Student: The target is a type II toxin-antitoxin system RelE/ParE family toxin from Chitinophagaceae: MKRFKIIVSSSALTDVKEAAQWYHSQQKGLGKKFKEDIKLAISSIALNPFFASVKYENIRTVSCKHFPYSIHFEIDKPAKTVRITAVFHFNRKPFWLKDSGTI

The starting nanobody, numbered sequentially, is: QVQLQESGGGLVQPGGSLRLSCAASGSTSSILLMGWYRQAPGKQREQVATITPDDYTNYADSVKGRFTISRDNAKNTVYLQMNSLKPEDTAVYYCNAYYLDDSGLSADSWGQGTQVTVSS

Folding the sequences together gives this model.
């Protein structure tokens, strides 16, 4: 099989849950649509995580198709595993990037 | 957590057609990818076709143009339409679901398999 194993960190699971709850509070069914967008992005990562460029050290990001969120992940190539570390709104910097200062 | 039930296998003549079905149940909202795999006697299991939740498909080179993977509106059932069947397509066909469990780990679920035999 060519697909990568996925491990979603506890913090990333929380990110998704909180964002989905917020979207649900805005409109019925919007939280479900958000989670579907996350699922699509994770599916694409599992098939070929290398299509996304490295943004910081070994961290890559993939933008969701419909929602303004990015999935942050790292690849363990020997283990053929992707670890999803965060799911952030586009305007949010990962805490580990704060010292870099600029894009 | 995801259970799969295949159907539609059988005996068919070369050039014939079959349609395989795979119904998923359980935690189906966690499915990242579904697909069909096959294993002939003495061979390794090989990927035949896969489909994403947004209908992006991939095919093995040996089946392109002859086989079509699809899913229904409920997105809990996938189909494999197999046309222009050849003796080389003879195998046990397995449905696969690739999904995230409650802990955020990916996992596979496999059906029991359905036999396809292409022979005159």
């Amino acid at each position: 099989m060519k697909r990568f194993k996925i491990i979603v960190s506890s913090s990333a699971l929380t990110d998704v849950k909180e964002a989905a709850q917020w979207y649900h509070s805005q409109q019925k069914g919007l939280g479900k649509k958000f989670k579907e967008d996350i699922k699509l992005a994770i599916s694409s990562i599992a098939l070929n995580p290398f299509f996304a460029s490295v943004k910081y050290e070994n961290i890559r990001t993939v933008s969701c198709k419909h929602f303004p969120y990015s999935i942050h992940f790292e690849i363990d190539k020997p283990a053929k595993t992707v670890r999803i570390t965060a799911v952030f709104h586009f305007n949010r910097k990962p805490f580990w990037l704060k010292d870099s200062g600029t894009i | 957590q995801v259970q799969l039930q295949e159907s539609g296998g059988g005996l068919v003549q070369p050039g014939g057609s079959l349609r395989l079905s795979c119904a998923a149940s359980g935690s189906t909202s966690s499915i990242l990818l579904m697909g069909w795999y096959r294993q002939a006697p003495g061979k390794q299991r090989e990927q035949v076709a896969t489909i994403t939740p947004d209908d992006y498909t991939n095919y093995a080179d040996s089946v392109k143009g002859r086989f079509t993977i699809s899913r229904d509106n409920a997105k809990n059932t996938v189909y494999l339409q197999m046309n222009s069947l050849k003796p080389e397509d003879t195998a046990v066909y397995y449905c696969n679901a690739y999904y995230l469990d409650d802990s955020g780990l990916s996992a596979d679920s496999w059906g029991q398999g359905t036999q396809v035999t292409v022979s005159s």

Tutor: All structures and binding outcomes here are computed, not measured.

Student: The first candidate makes binder edits L32->Q and Y98->L. L32 touches target I42 and S43; Y98 lies against target R3 and hydrogen-bonds to F4's backbone. Is affinity lost?

Tutor: Yes, predicted affinity falls sharply, and no reliable pose emerges. Losing either leucine's hydrophobic fit or tyrosine's ring could be responsible. The starting design remains the parent, our best so far.

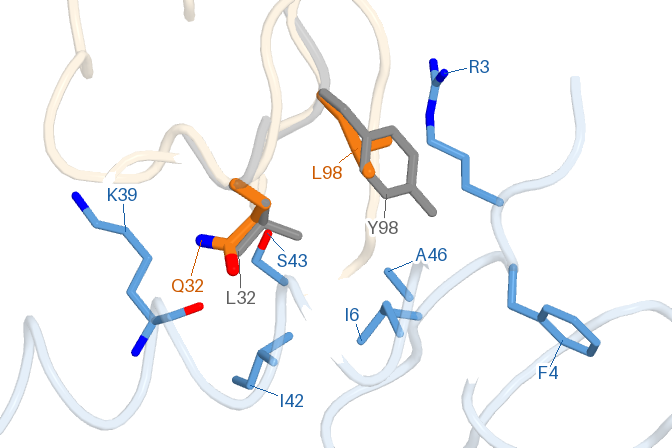
L32->Q and Y98->L overlaid on the parent's pose near target R3, F4, I42 and S43, with old side chains gray, new ones orange and target residues blue. Each close-up shows one of several predicted models, with close polar atoms joined by dashes; the text follows the consensus of the predictions, so the two can differ.

Student: Binder G104 and S106 form backbone hydrogen bonds with target V8 and I6. What happens to binding with G104->S and S106->G?

Tutor: It likely drops steeply, with no convincing pose. Strand pairing may need glycine's flexibility at 104, serine's side chain at 106, or both.

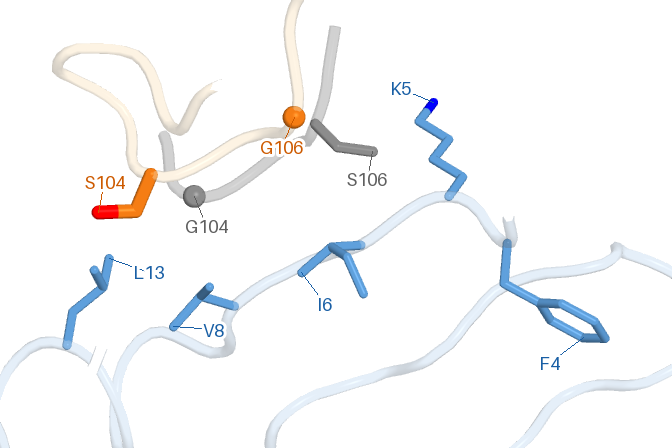
G104->S and S106->G beside target I6 and V8.

Student: Binder P53 rests on target K39 and L40, and Y98 on target R3. Do P53->W and Y98->E favour binding or disfavour it?

Tutor: They strongly disfavour it in the prediction, leaving the pose uncertain. Glutamate could pair with arginine, but sacrifices the ring, while tryptophan may crowd the helix.

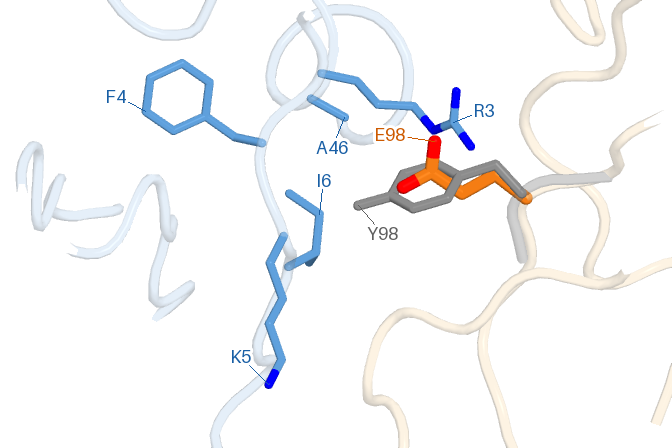
Y98->E overlaid on the parent's pose near target R3 and F4.

Student: Binder L105, in CDR3, sits against target I7. Does binding survive L105->I intact?

Tutor: Yes, and it is predicted to improve, making this the parent. I105 only grazes target K5, I6 and I7, while binder Y56 gains contact with target L47. Isoleucine's preference for extended backbones may steady the strand pairing.

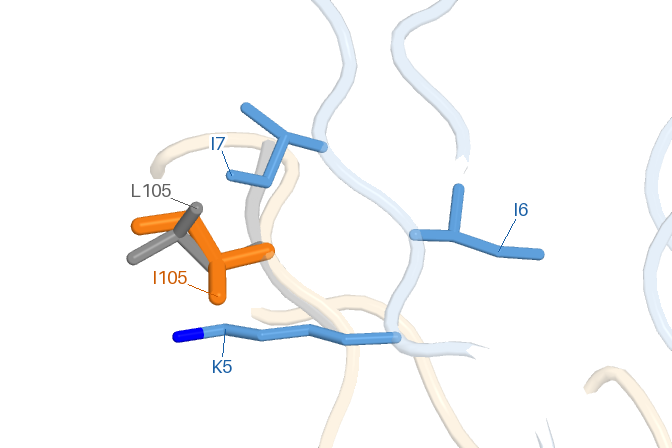
L105->I beside target K5, I6 and I7.

Student: In CDR2, binder D54 touches target L40, and N58 brushes target L47. Are D54->L and N58->V deleterious?

Tutor: No, they are predicted to be advantageous, and both carry forward. L54 meets target L40, V58 replaces binder Y56 against target L47, and binder L33 gains target A46. Nonpolar side chains plausibly suit these leucines better, though neither edit can take sole credit.

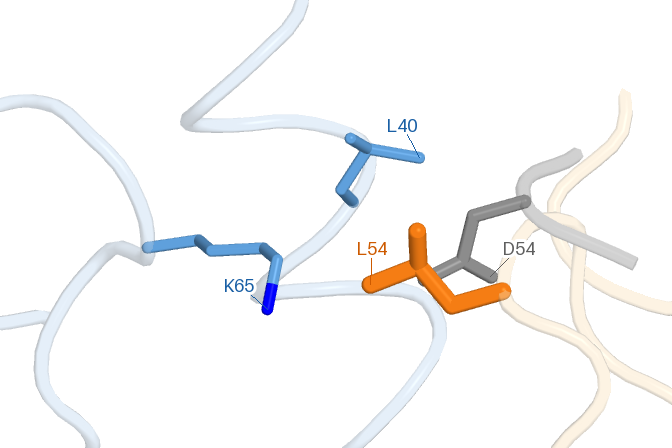
D54->L near target L40 and K65.

Student: Binder L54 contacts target L40, and L100 contacts target I6, V8 and I42. Does the variant with L54->N and L100->F lose affinity?

Tutor: Yes, predicted affinity declines, so the parent stays. Both positions keep their partners, and binder Y98 even adds a hydrogen bond to target I6's backbone. Asparagine may be too polar, or phenylalanine too bulky.

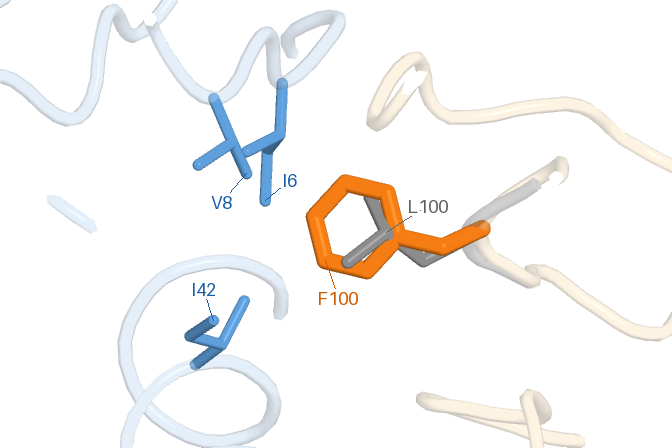
L100->F among target I6, V8 and I42.

Student: Binder S30, in CDR1, skims target K39. What happens to binding with S30->N?

Tutor: It likely stays put, and the edit is not kept. Asparagine is equally peripheral, so probably little depends on the swap.

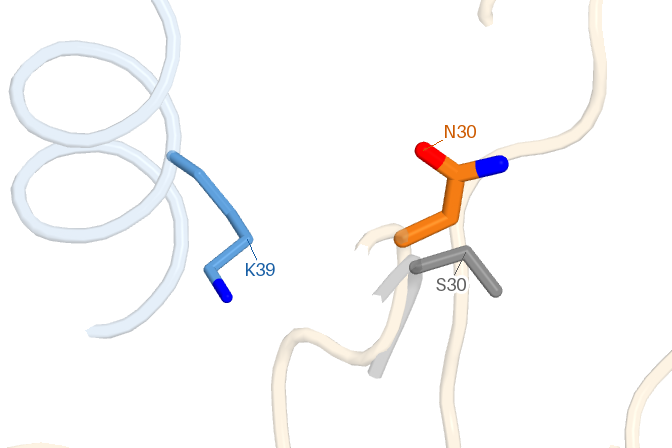
S30->N near target K39.

Student: Binder L32 nestles against target I42, S43 and A46, with a backbone hydrogen bond to S43. Does L32->W favour binding or disfavour it?

Tutor: It heavily disfavours modelled binding, and no dependable pose remains. Tryptophan is probably too large for this spot on the helix.

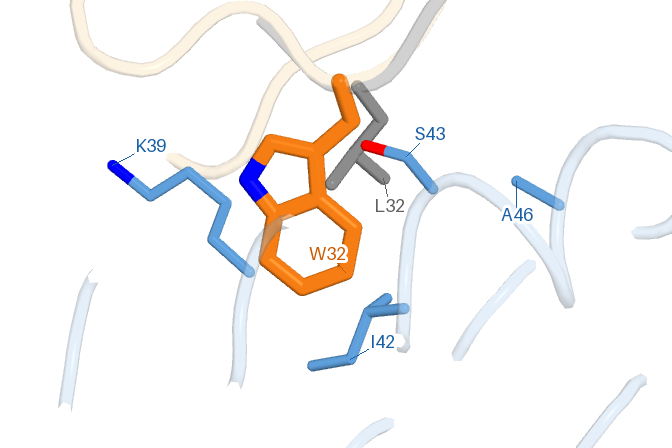
L32->W overlaid on the parent's pose near target I42, S43 and A46.

Student: Binder I31 lightly touches target K39 and S43, while T52 contacts target L47. Does binding survive I31->Y and T52->I intact?

Tutor: Yes, it is predicted to hold about level, so the parent stands. Y31 remains marginal, while I52 reaches target L40, S43 and L47. Binder P53 and Y56 gain contacts, but L33 loses target A46 and V58 loses target L47, perhaps cancelling the benefit.

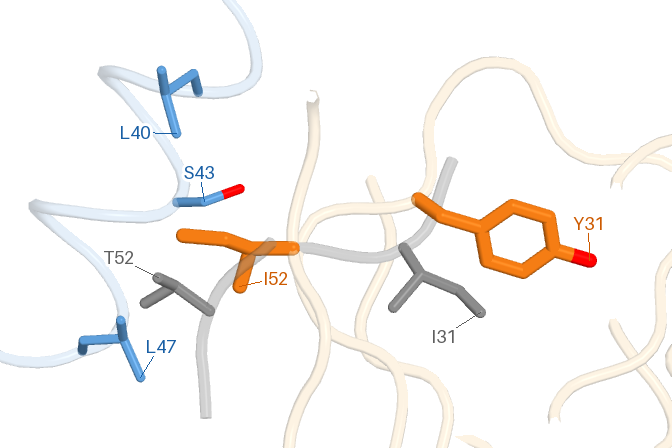
T52->I and I31->Y, with target L40, S43 and L47.

Student: Is L32->M deleterious, given binder L32's contacts with target I42, S43 and A46?

Tutor: Yes, severely so in the prediction. Methionine touches target K39 and I42 but loses A46 and S43, including the backbone hydrogen bond. Leucine's shape seems to matter beyond its hydrophobicity.

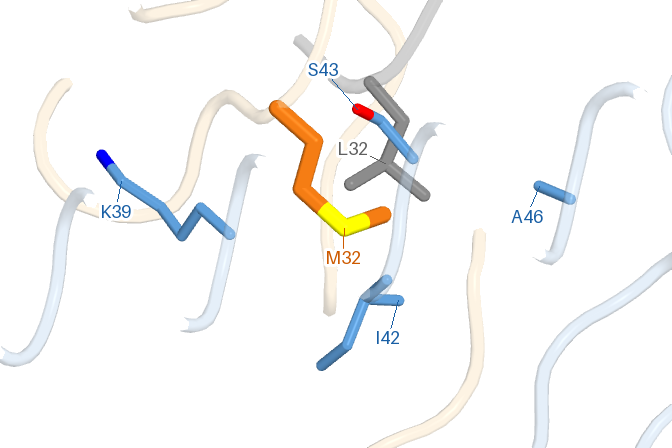
L32->M near target K39, I42, S43 and A46.

Student: Binder L33 leans on target A46 and L47. Does the L33->V variant lose affinity?

Tutor: Yes, computed affinity falls. Valine loses L47 and only brushes target R3, S43 and A46, so it is probably too short.

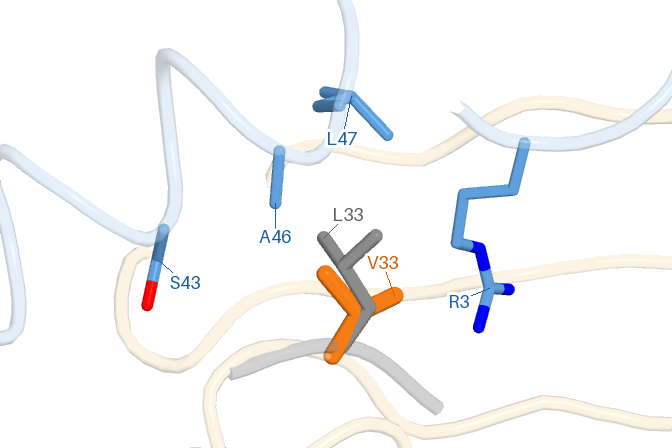
L33->V near target R3, S43, A46 and L47.

Student: Binder L32 sits against the helix at target I42, S43 and A46, and L100 against target I6, V8 and I42. What happens with L32->Q and L100->F?

Tutor: Binding likely plunges, with no trustworthy pose. Polar glutamine is a suspect, given the other substitutions at 32, but phenylalanine may contribute.

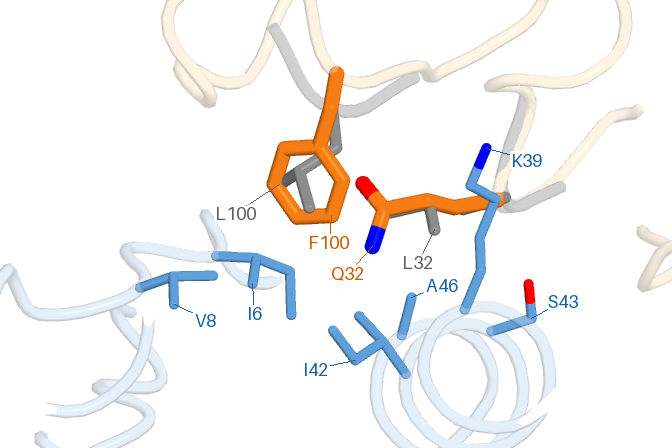
L32->Q and L100->F overlaid on the parent's pose near target I6, V8, I42 and S43.

Student: Binder D55 has no consistent target contact. Does D55->G favour binding or disfavour it?

Tutor: Neither, the prediction suggests, and it is not kept. Glycine finds no steady partner either, which probably explains the indifference.

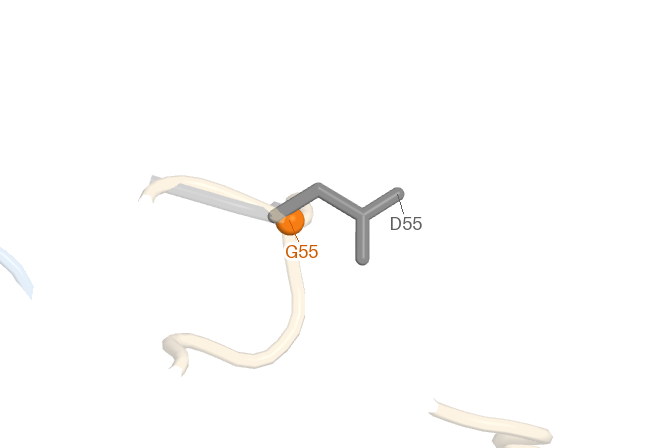
D55->G, with no target residue near enough to draw.

Student: Binder T52 contacts target L47, which Y56 just grazes. Does binding survive T52->N and Y56->N intact?

Tutor: Yes, and predicted binding improves, giving a new parent. N52 hydrogen-bonds to target S43, while binder L32 loses its backbone bond to that serine. N56 skims target S44 and L47. The amide may be a better partner for serine, but the edits' effects cannot be separated.

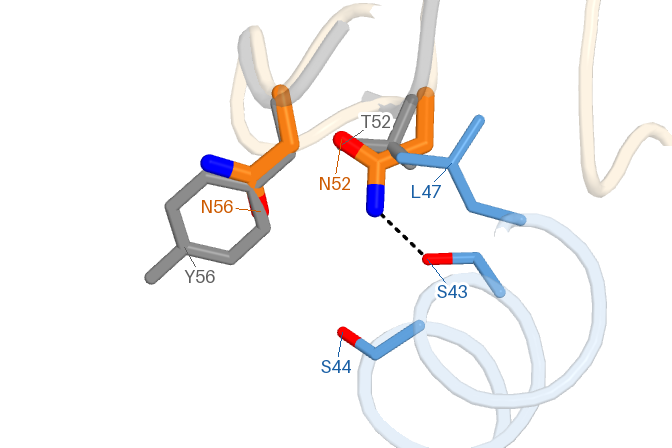
T52->N and Y56->N near target S43, S44 and L47.

Student: Binder L54 lies against target L40. Is L54->I deleterious?

Tutor: Yes, predicted binding weakens greatly. Isoleucine still meets L40, though binder P53 loses target S43. Branching nearer the backbone may distort the loop, but the contacts hardly explain so large a drop.

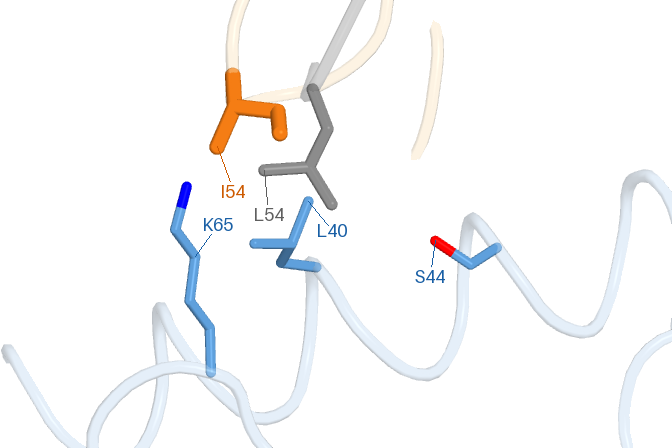
L54->I near target L40, S44 and K65.

Student: Binder N56 brushes target S44 and L47; Y98 contacts target R3 and A46 and hydrogen-bonds to F4's backbone. Do N56->R and Y98->F cost affinity?

Tutor: No, predicted affinity is roughly preserved, and the parent stays. R56 only grazes target L47. F98 loses the hydrogen bond but lies against target R3, I6 and A46, suggesting the ring matters more than the hydroxyl.

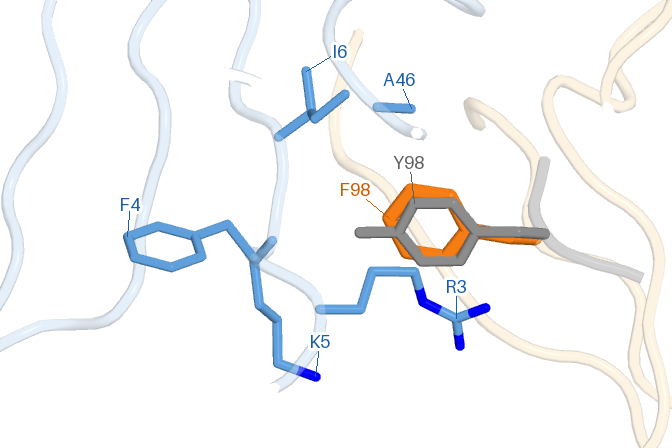
Y98->F near target R3, F4, I6 and A46.

Student: Binder P53 touches target L40 and S43, and D108 forms a salt bridge with target R3. What happens with P53->I and D108->S?

Tutor: Binding likely falls a long way. S108 scarcely reaches R3, and I53 trades target S43 for K39. Binder L32 and L33 also shift, both losing target A46. The missing charge pair, the loss of proline's rigidity, or both could be responsible.

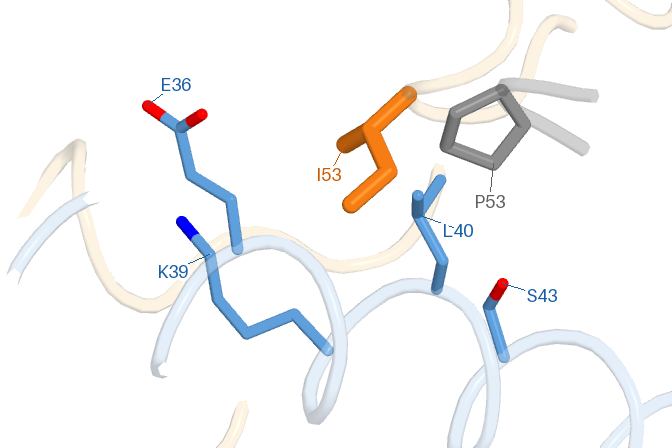
P53->I near target K39, L40 and S43.

Student: Which design is best overall?

Tutor: The one carrying T52->N, D54->L, Y56->N, N58->V and L105->I, predicted to bind far better than the start: QVQLQESGGGLVQPGGSLRLSCAASGSTSSILLMGWYRQAPGKQREQVATINPLDNTVYADSVKGRFTISRDNAKNTVYLQMNSLKPEDTAVYYCNAYYLDDSGISADSWGQGTQVTVSS

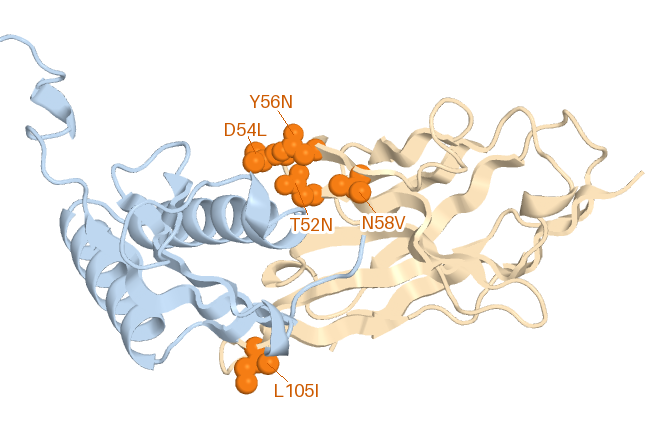
The final complex, with the target pale blue, the binder pale orange and side chains differing from the start as orange spheres.

Student: What does this target want from a binder?

Tutor: The predictions favour well-fitted nonpolar side chains along its helix: binder L32 against target I42, S43 and A46, L33 against A46 and L47, P53 and L54 against L40, and V58 against L47. Binder N52 supplies a hydrogen bond to target S43.

Along the target's strand, they favour binder G104 and S106 pairing with V8 and I6, isoleucine between them, and binder L100 against target V8 and I42. Target R3 is best met by an aromatic ring at binder 98, hydrogen bonds from Y37 and N96, and the acidic D108, though these roles are not isolated.

Binder positions 30, 31 and 55 look tolerant. Avoid replacing L32, shortening L33 or putting isoleucine at 54, and be wary of disturbing P53, the strand pairing or the salt bridge. Even similar hydrophobic side chains are not interchangeable in these predictions.